A glutamate sits on a helix of the DUF1652 domain-containing protein from Pseudomonas, a charged side chain among leucines, a phenylalanine and a valine. That helix, a neighbouring strand and nearby loops formed the site for a nanobody (VHH).

Target sequence: MNMKQIAGLFEDFIPSYECHASPGAQGSITLQFDSRVTSDAHFTIQGITPERLANEQRILEISQTLQDEFALVRAGLHRKPHV

Starting nanobody: QVQLVESGGGLVQAGGSLRLSCAASGSISSISMMGWYRQAPGKERELVAAIVKGLGATYYADSVKGRFTISRDNAKNTVYLQMNSLKPEDTAVYYCAAKDRVRGREYWGQGTQVTVSS

Co-folded model of the target and the binder:
């Protein structure tokens, strides 16, 4: 599965984000997600082994985890700490 | 209970670099996210960078993207912020923060001053 196919599947599973997949260090894959809805939501995941992205089912499982991680960070973006 | 200890702040010339550290201790097994906020005088506190436990998703504010790098050493339970190409606009108090999803708690360090002179 090539980088374009991987990115396309992530966009199918997380349609509110654009995805770009690129080679990383030591044969790993880097994923960059940019929100289509809000201009300040950008996320990077580095160091993913190709085996974790080998088929559609594995990409679906990763996408579900990423949605939870994105939500966690987005909650921090809108927090207004008082001290 | 979680304690966050920040270090690495200081005075640096524009174009210079600093590395901030935040060591977490205590009941840290359920910490799900760590990150750095900053607050400059007269401005709102803003999230600068964050890293999530798990797949390691990272976030950067647009103003620091490409210049700052967040990383985590899981063995030391320490998060770092490498700040390169510093600008006077980066001058602020930098706060380490941690989110405990299981307990629904947030923890904050005391802050460390970063001052970038022109």
């Amino acid at each position: 599965m090539n980088m374009k196919q991987i990115a396309g599947l992530f966009e199918d599973f997380i349609p509110s984000y654009e995805c770009h997949a690129s080679p990383g260090a030591q044969g790993s894959i880097t994923l960059q997600f940019d929100s289509r809805v809000t201009s300040d939501a950008h996320f990077t995941i580095q160091g993913i082994t190709p085996e974790r992205l080998a088929n559609e089912q594995r990409i679906l499982e990763i996408s579900q985890t990423l949605q939870d991680e994105f939500a966690l960070v987005r909650a921090g973006l809108h927090r207004k700490p008082h001290v | 209970q979680v304690q966050l200890v920040e270090s690495g702040g200081g005075l640096v010339q524009a174009g210079g670099s600093l590395r901030l550290s935040c060591a977490a201790s205590g009941s840290i097994s359920s910490i799900s996210m760590m990150g750095w906020y900053r607050q400059a005088p007269g401005k709102e506190r803003e999230l600068v960078a964050a890293i999530v436990k798990g797949l390691g998703a990272t976030y950067y504010a647009d103003s620091v993207k490409g210049r700052f790098t967040i990383s985590r050493d899981n063995a030391k339970n320490t998060v770092y912020l490498q700040m390169n190409s510093l600008k006077p606009e980066d001058t602020a108090v930098y706060y380490c923060a941690a989110k405990d999803r299981v307990r629904g708690r947030e923890y904050w360090g005391q802050g460390t001053q970063v001052t970038v002179s022109s």

All structures and outcomes here were computed, and none was confirmed by experiment. Numbering runs sequentially along each chain, without an antibody scheme. Each step mutated the incumbent, the best nanobody so far, and was compared with it.

The first step changed Y to L at position 59, in CDR2, where the tyrosine lay against target F43, V73 and L77. The complex was predicted to be far looser than with the starting design. The model could not place the variant reliably. Leucine is also hydrophobic, so the ring's reach or flat shape may have been what mattered.

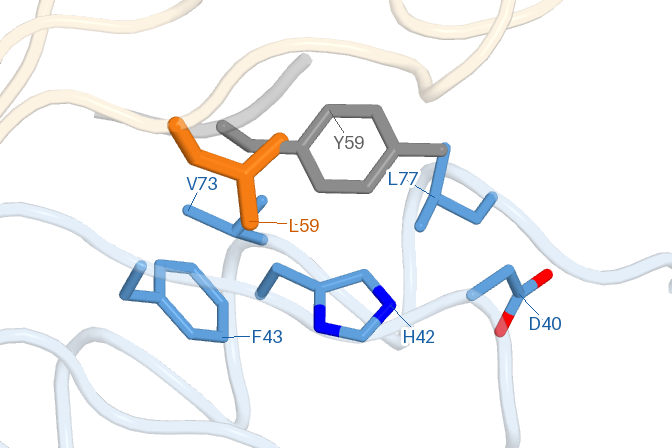
Y to L at position 59 near target F43, V73 and L77, with the old side chain gray, the new one orange and target residues blue. Each close-up shows one of several predicted models, with close polar atoms joined by dashes; the text goes by what most predictions agree on, which may be fewer bonds.

Next came A to L at position 57, in CDR2. The alanine touched target I45 and the helix glutamate, E69, to which its backbone also hydrogen-bonded. This mutation was predicted to strengthen the interaction greatly, and the variant became the incumbent. Leucine lost that backbone bond but reached target F43 and F70 as well as I45 and E69, probably filling a hydrophobic space between strand and helix. Elsewhere, binder D62 gained a hydrogen bond to target H42, and binder K99 no longer sat close to the like-charged target R79.

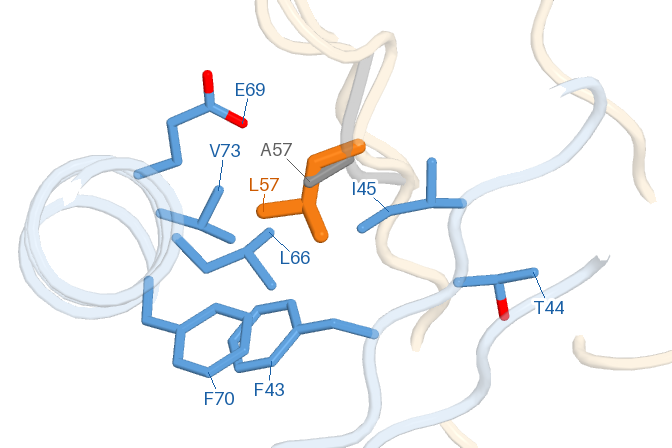
A to L at position 57 among target F43, I45, E69 and F70.

The following step evaluated L to N at position 57, replacing the leucine that met target F43, I45, E69 and F70. The result was a far looser predicted binder, with no dependable pose. Asparagine is close to leucine in size, but its polar amide would probably be buried without good partners.

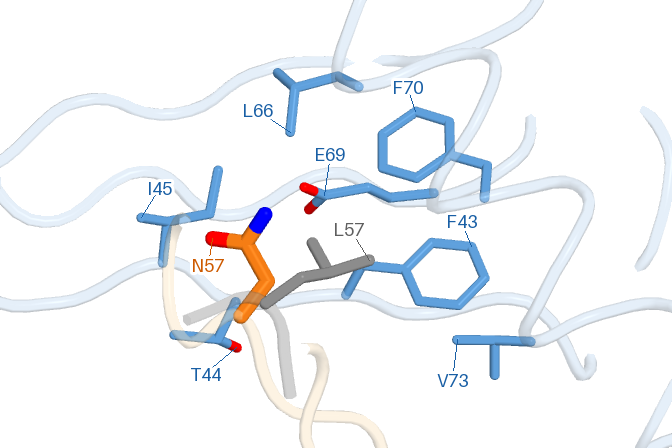
L to N at position 57, overlaid on the earlier pose near target F43, I45 and F70.

T to S at position 58 altered a CDR2 residue hydrogen-bonded to the backbone of target T44, both through its own backbone and through its side chain. The modelled complex was looser than the incumbent's. Serine kept the same bonds, so the contacts did not explain the loss. Threonine's branched side chain may hold an extended backbone better.

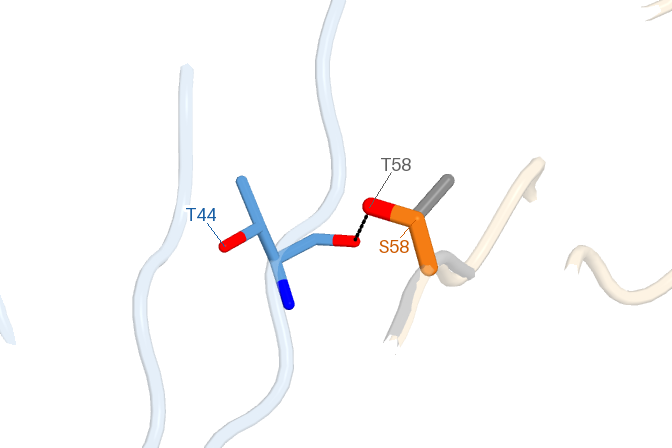
T to S at position 58 beside target T44.

M to L at position 33 was paired with L to K at position 55. The CDR1 methionine rested on target L72 and V73, and the CDR2 leucine on target T65, L66 and E69. Together they were predicted to weaken the interaction severely, and no trustworthy pose emerged. A charge on a largely nonpolar patch could have been responsible, but so could the branched replacement for methionine.

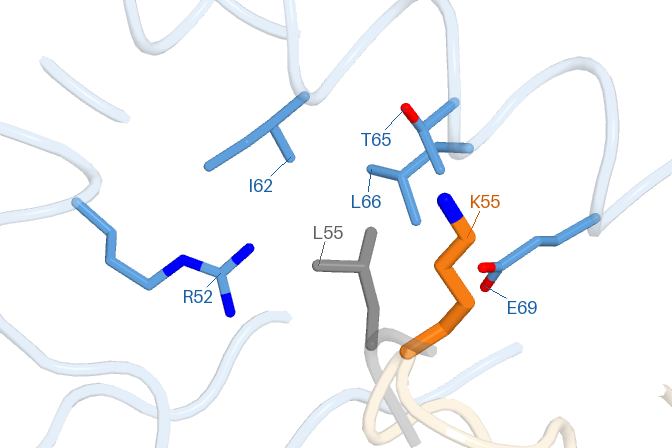
L to K at position 55, overlaid on the earlier pose near target T65, L66 and E69.

Then came V to T at position 52, where the CDR2 valine leaned on target E69. This gave a tighter predicted binder, which became the incumbent. Threonine kept the packing and added a hydrogen bond to E69, likely because it offers a hydroxyl within valine's shape. Binder G54 also gained a backbone bond to E69, binder L55 reached target I45, and binder L57 reached target L66, while the bond from binder D62 to target H42 disappeared.

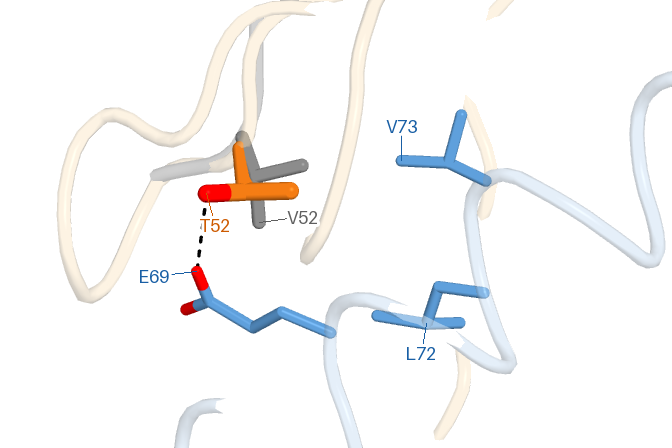
V to T at position 52 near target E69, L72 and V73.

The next step combined T to K at position 52 with Y to V at position 59, replacing a hydrogen-bond partner of target E69 and the ring on target F43, V73 and L77. The complex was expected to be far looser, and its arrangement was uncertain. Lysine could in principle pair with glutamate but may have been too long here. Losing the tyrosine had already been costly, however, so the blame could not be divided.

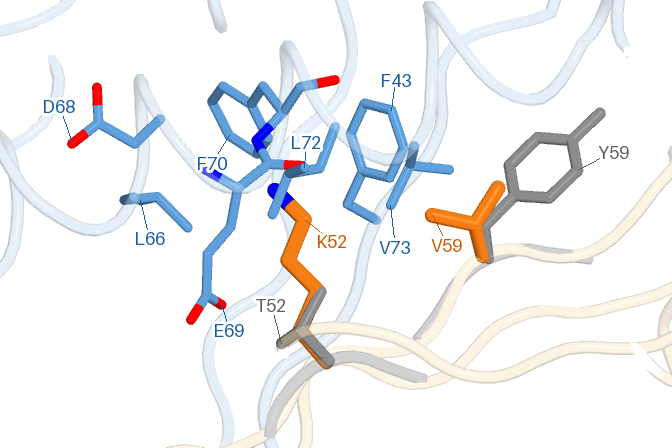
Y to V at position 59 and T to K at position 52, overlaid on the earlier pose near target F43, E69 and V73.

G to K at position 54 came with D to F at position 100. The CDR2 glycine's backbone bonded to target E69, while the CDR3 aspartate had no consistent contact. The pair strengthened the predicted interaction and was carried forward in a new incumbent. Lysine kept the backbone bond and lay against target T65, whereas phenylalanine only grazed target L72. Binder S32 also gained contact with L72, and binder V102 with target A71 and L72. Broader coverage of the helix may have helped, but neither mutation was tested alone.

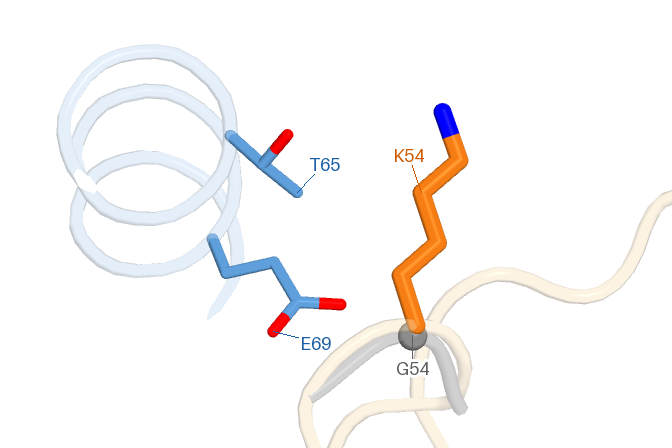
G to K at position 54 beside target T65 and E69.

T to V at position 52 then removed the hydroxyl that bonded to target E69. The variant was a looser predicted binder than the incumbent. Valine still touched E69, but the hydrogen bond went, as did the backbone bond from binder K54. Binder L55 lost target I62, and binder L57 lost target L66. The hydroxyl therefore seemed to help seat the whole loop.

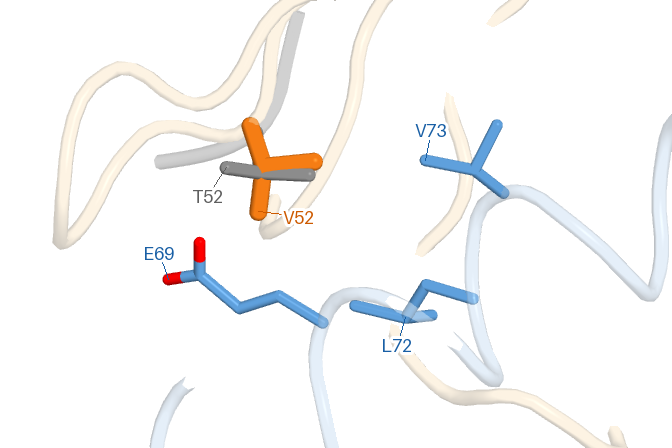
T to V at position 52 near target E69, L72 and V73.

S to K at position 32 changed a CDR1 residue resting on target L72. The modelled complex was about as tight as the incumbent's, so serine stayed. Lysine touched the same leucine and apparently found no use for its charge.

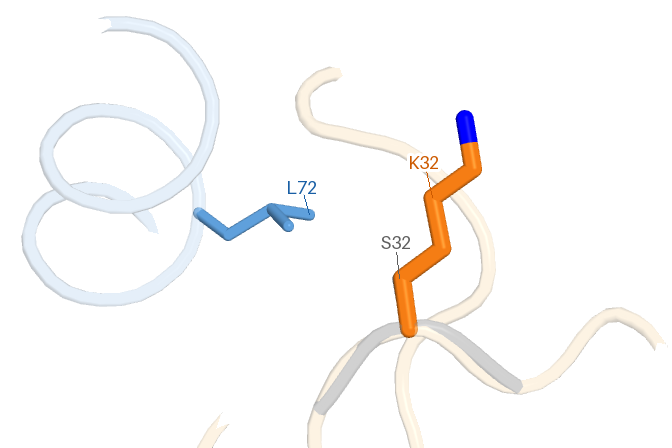
S to K at position 32 beside target L72.

K to R at position 54 was joined by G to L at position 56. The lysine lay on target T65 with its backbone bonded to E69, and the glycine brushed target T44, I45 and E69. The pair left the predicted interaction essentially alone and was not kept. Both new residues repeated the old contacts, suggesting that their added bulk stayed outside the interface.

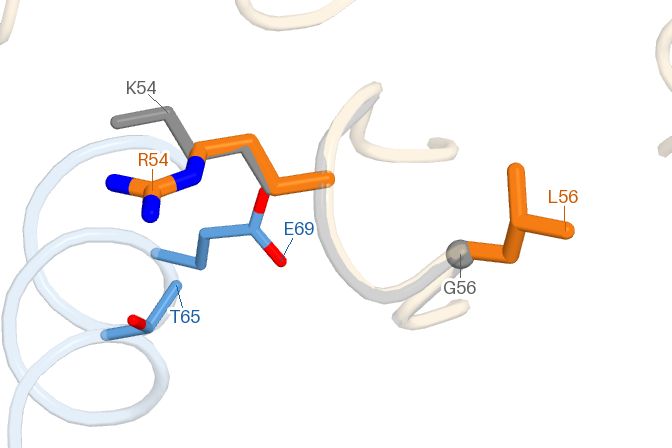
K to R at position 54 and G to L at position 56, with target T65 and E69.

Next was K to M at position 99, where the CDR3 lysine only skimmed target L72 and A75. The result was predicted to bind about as tightly as the incumbent, which stayed. Methionine settled against target L72 and R79, binder V102 gained a backbone bond to R79, and binder W108 met target P81. These added contacts brought no evident benefit.

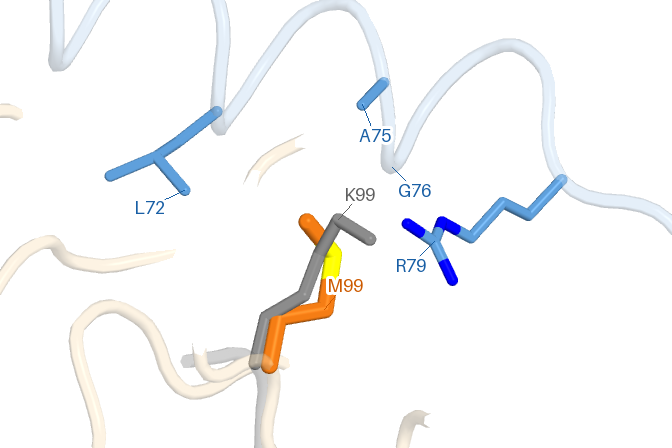
K to M at position 99 near target L72, A75 and R79.

T to V at position 52 returned alongside E to D at position 106. The threonine bonded to target E69, and the CDR3 glutamate formed a salt bridge with target R79. The complex was predicted to be looser. Aspartate kept the salt bridge, while binder positions 52 and 54 again lost their bonds to E69. Valine alone had behaved similarly, making it the likely cause.

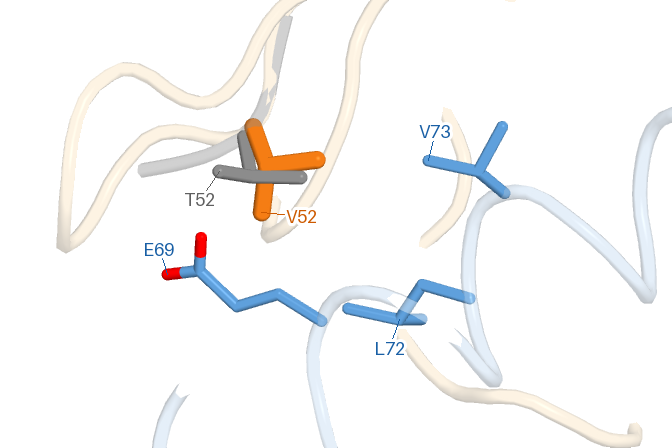
T to V at position 52 with target E69, L72 and V73.

L to P at position 55 was combined with V to T at position 102. The leucine spanned target I45, I62, T65, L66 and E69, with a backbone bond to E69, and the CDR3 valine covered target A71 and L72. The mutations sharply weakened the predicted interaction. Proline retained only I45 and L66, threonine hardly reached L72, and binder S32 and K54 lost their contacts. Proline has no backbone NH to offer E69, a plausible cause, though the threonine may have contributed.

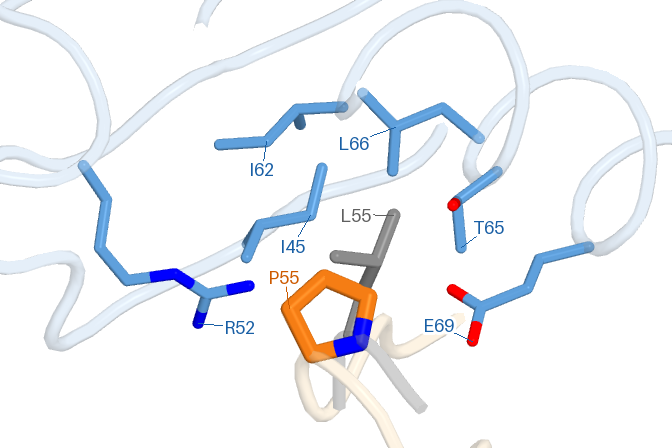
L to P at position 55 among target I45, I62, T65, L66 and E69.

The following step evaluated T to V at position 52 with L to A at position 57, replacing the hydroxyl at target E69 and the leucine among target F43, I45, L66, E69 and F70. This made a far looser predicted binder. Valine lost the hydrogen bond and alanine touched only I45. The drop exceeded that for valine alone, consistent with an emptied hydrophobic space adding to the cost.

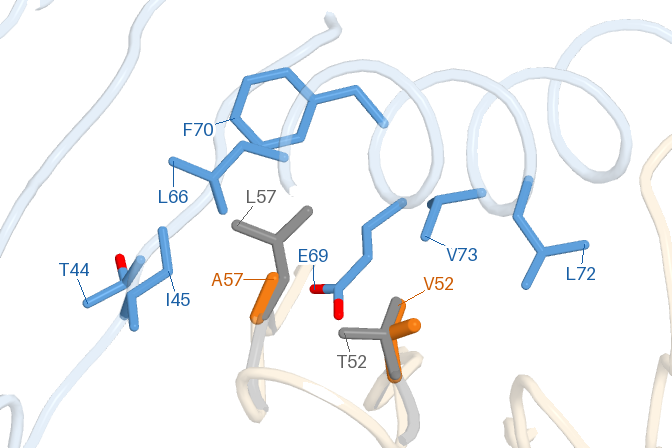
L to A at position 57 and T to V at position 52 near target I45, L66, E69 and F70.

K to F at position 99 revisited the lysine that skimmed target L72 and A75. The modelled complex was about as tight as the incumbent's, and lysine stayed. The ring lay against target G76 and R79. With three different side chains faring alike, this position appeared permissive.

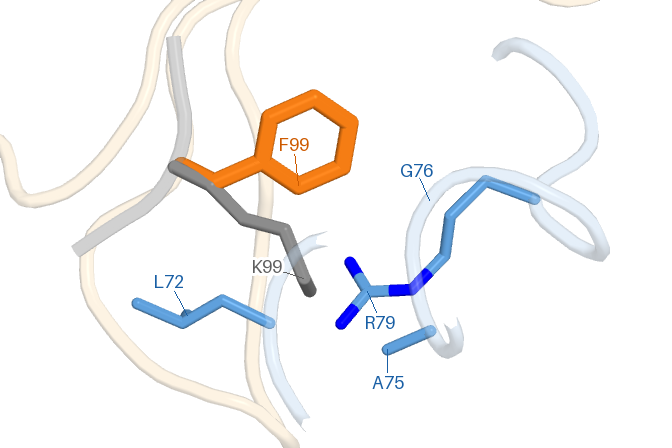
K to F at position 99 near target L72, G76 and R79.

L to F at position 55 enlarged the residue spanning target I45, I62, T65, L66 and E69. The mutation was predicted to weaken the interaction. Phenylalanine kept those contacts and the backbone bond, and even reached target R52, but binder L57 lost target L66. The ring may have nudged its neighbour out of its best fit.

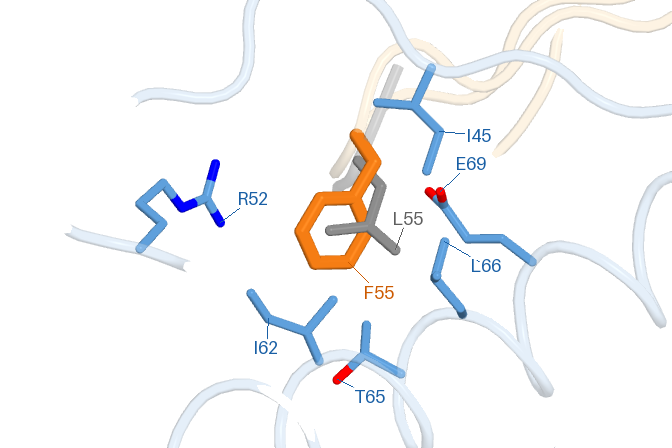
L to F at position 55 among target I45, R52, I62, T65 and L66.

Then came Y to T at position 59, replacing the ring on target F43, V73 and L77. The variant was a looser predicted binder. Threonine still touched F43 and V73 and hydrogen-bonded to the backbone of target H42, but fell short of L77. As with the other replacements here, a smaller side chain probably could not cover the whole patch.

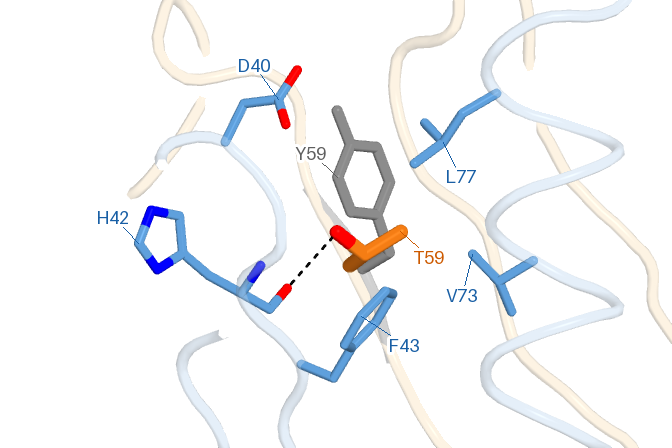
Y to T at position 59 near target H42, F43, V73 and L77.

E to D at position 106, now on its own, shortened the salt-bridge partner of target R79. The complex was expected to be about as tight as the incumbent's, so glutamate stayed. Aspartate made no lasting contact, while binder K99 settled onto target L72 and A75. Either the bridge contributed little or that shift offset its loss.

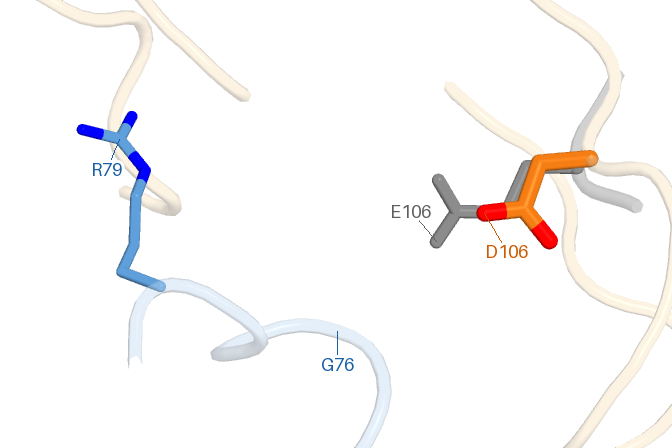
E to D at position 106 near target G76 and R79.

The best design overall carried A to L at position 57, V to T at position 52, G to K at position 54 and D to F at position 100. It was predicted to bind far more tightly than the start, with a confidently modelled interface.

Final nanobody: QVQLVESGGGLVQAGGSLRLSCAASGSISSISMMGWYRQAPGKERELVAAITKKLGLTYYADSVKGRFTISRDNAKNTVYLQMNSLKPEDTAVYYCAAKFRVRGREYWGQGTQVTVSS

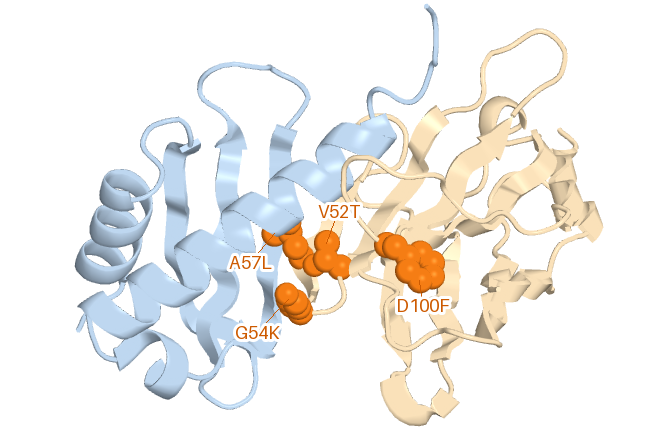
The whole final complex, with the target pale blue, the binder pale orange and side chains that differ from the start as orange spheres.

Against this target, the predictions favored an interface carried by CDR2. Target E69 was best met by the small hydroxyl-bearing side chain of binder T52 and by the backbone at binder positions 54 and 55. The hydrophobic space around target F43, I45, L66 and F70 suited leucine at position 57, and the neighbouring patch preferred leucine to phenylalanine at position 55. Threonine at position 58 paired with the target strand at T44, and tyrosine at position 59 spanned target F43, V73 and L77. Binder positions 32, 99 and 106 tolerated the changes tried without gaining from them.

The predictions argued against a tiny or polar residue at position 57, a smaller one at 58 or 59, and losing the hydroxyl at 52. Proline or lysine at 55 and lysine at 52 were also suspect, although each appeared only with another mutation.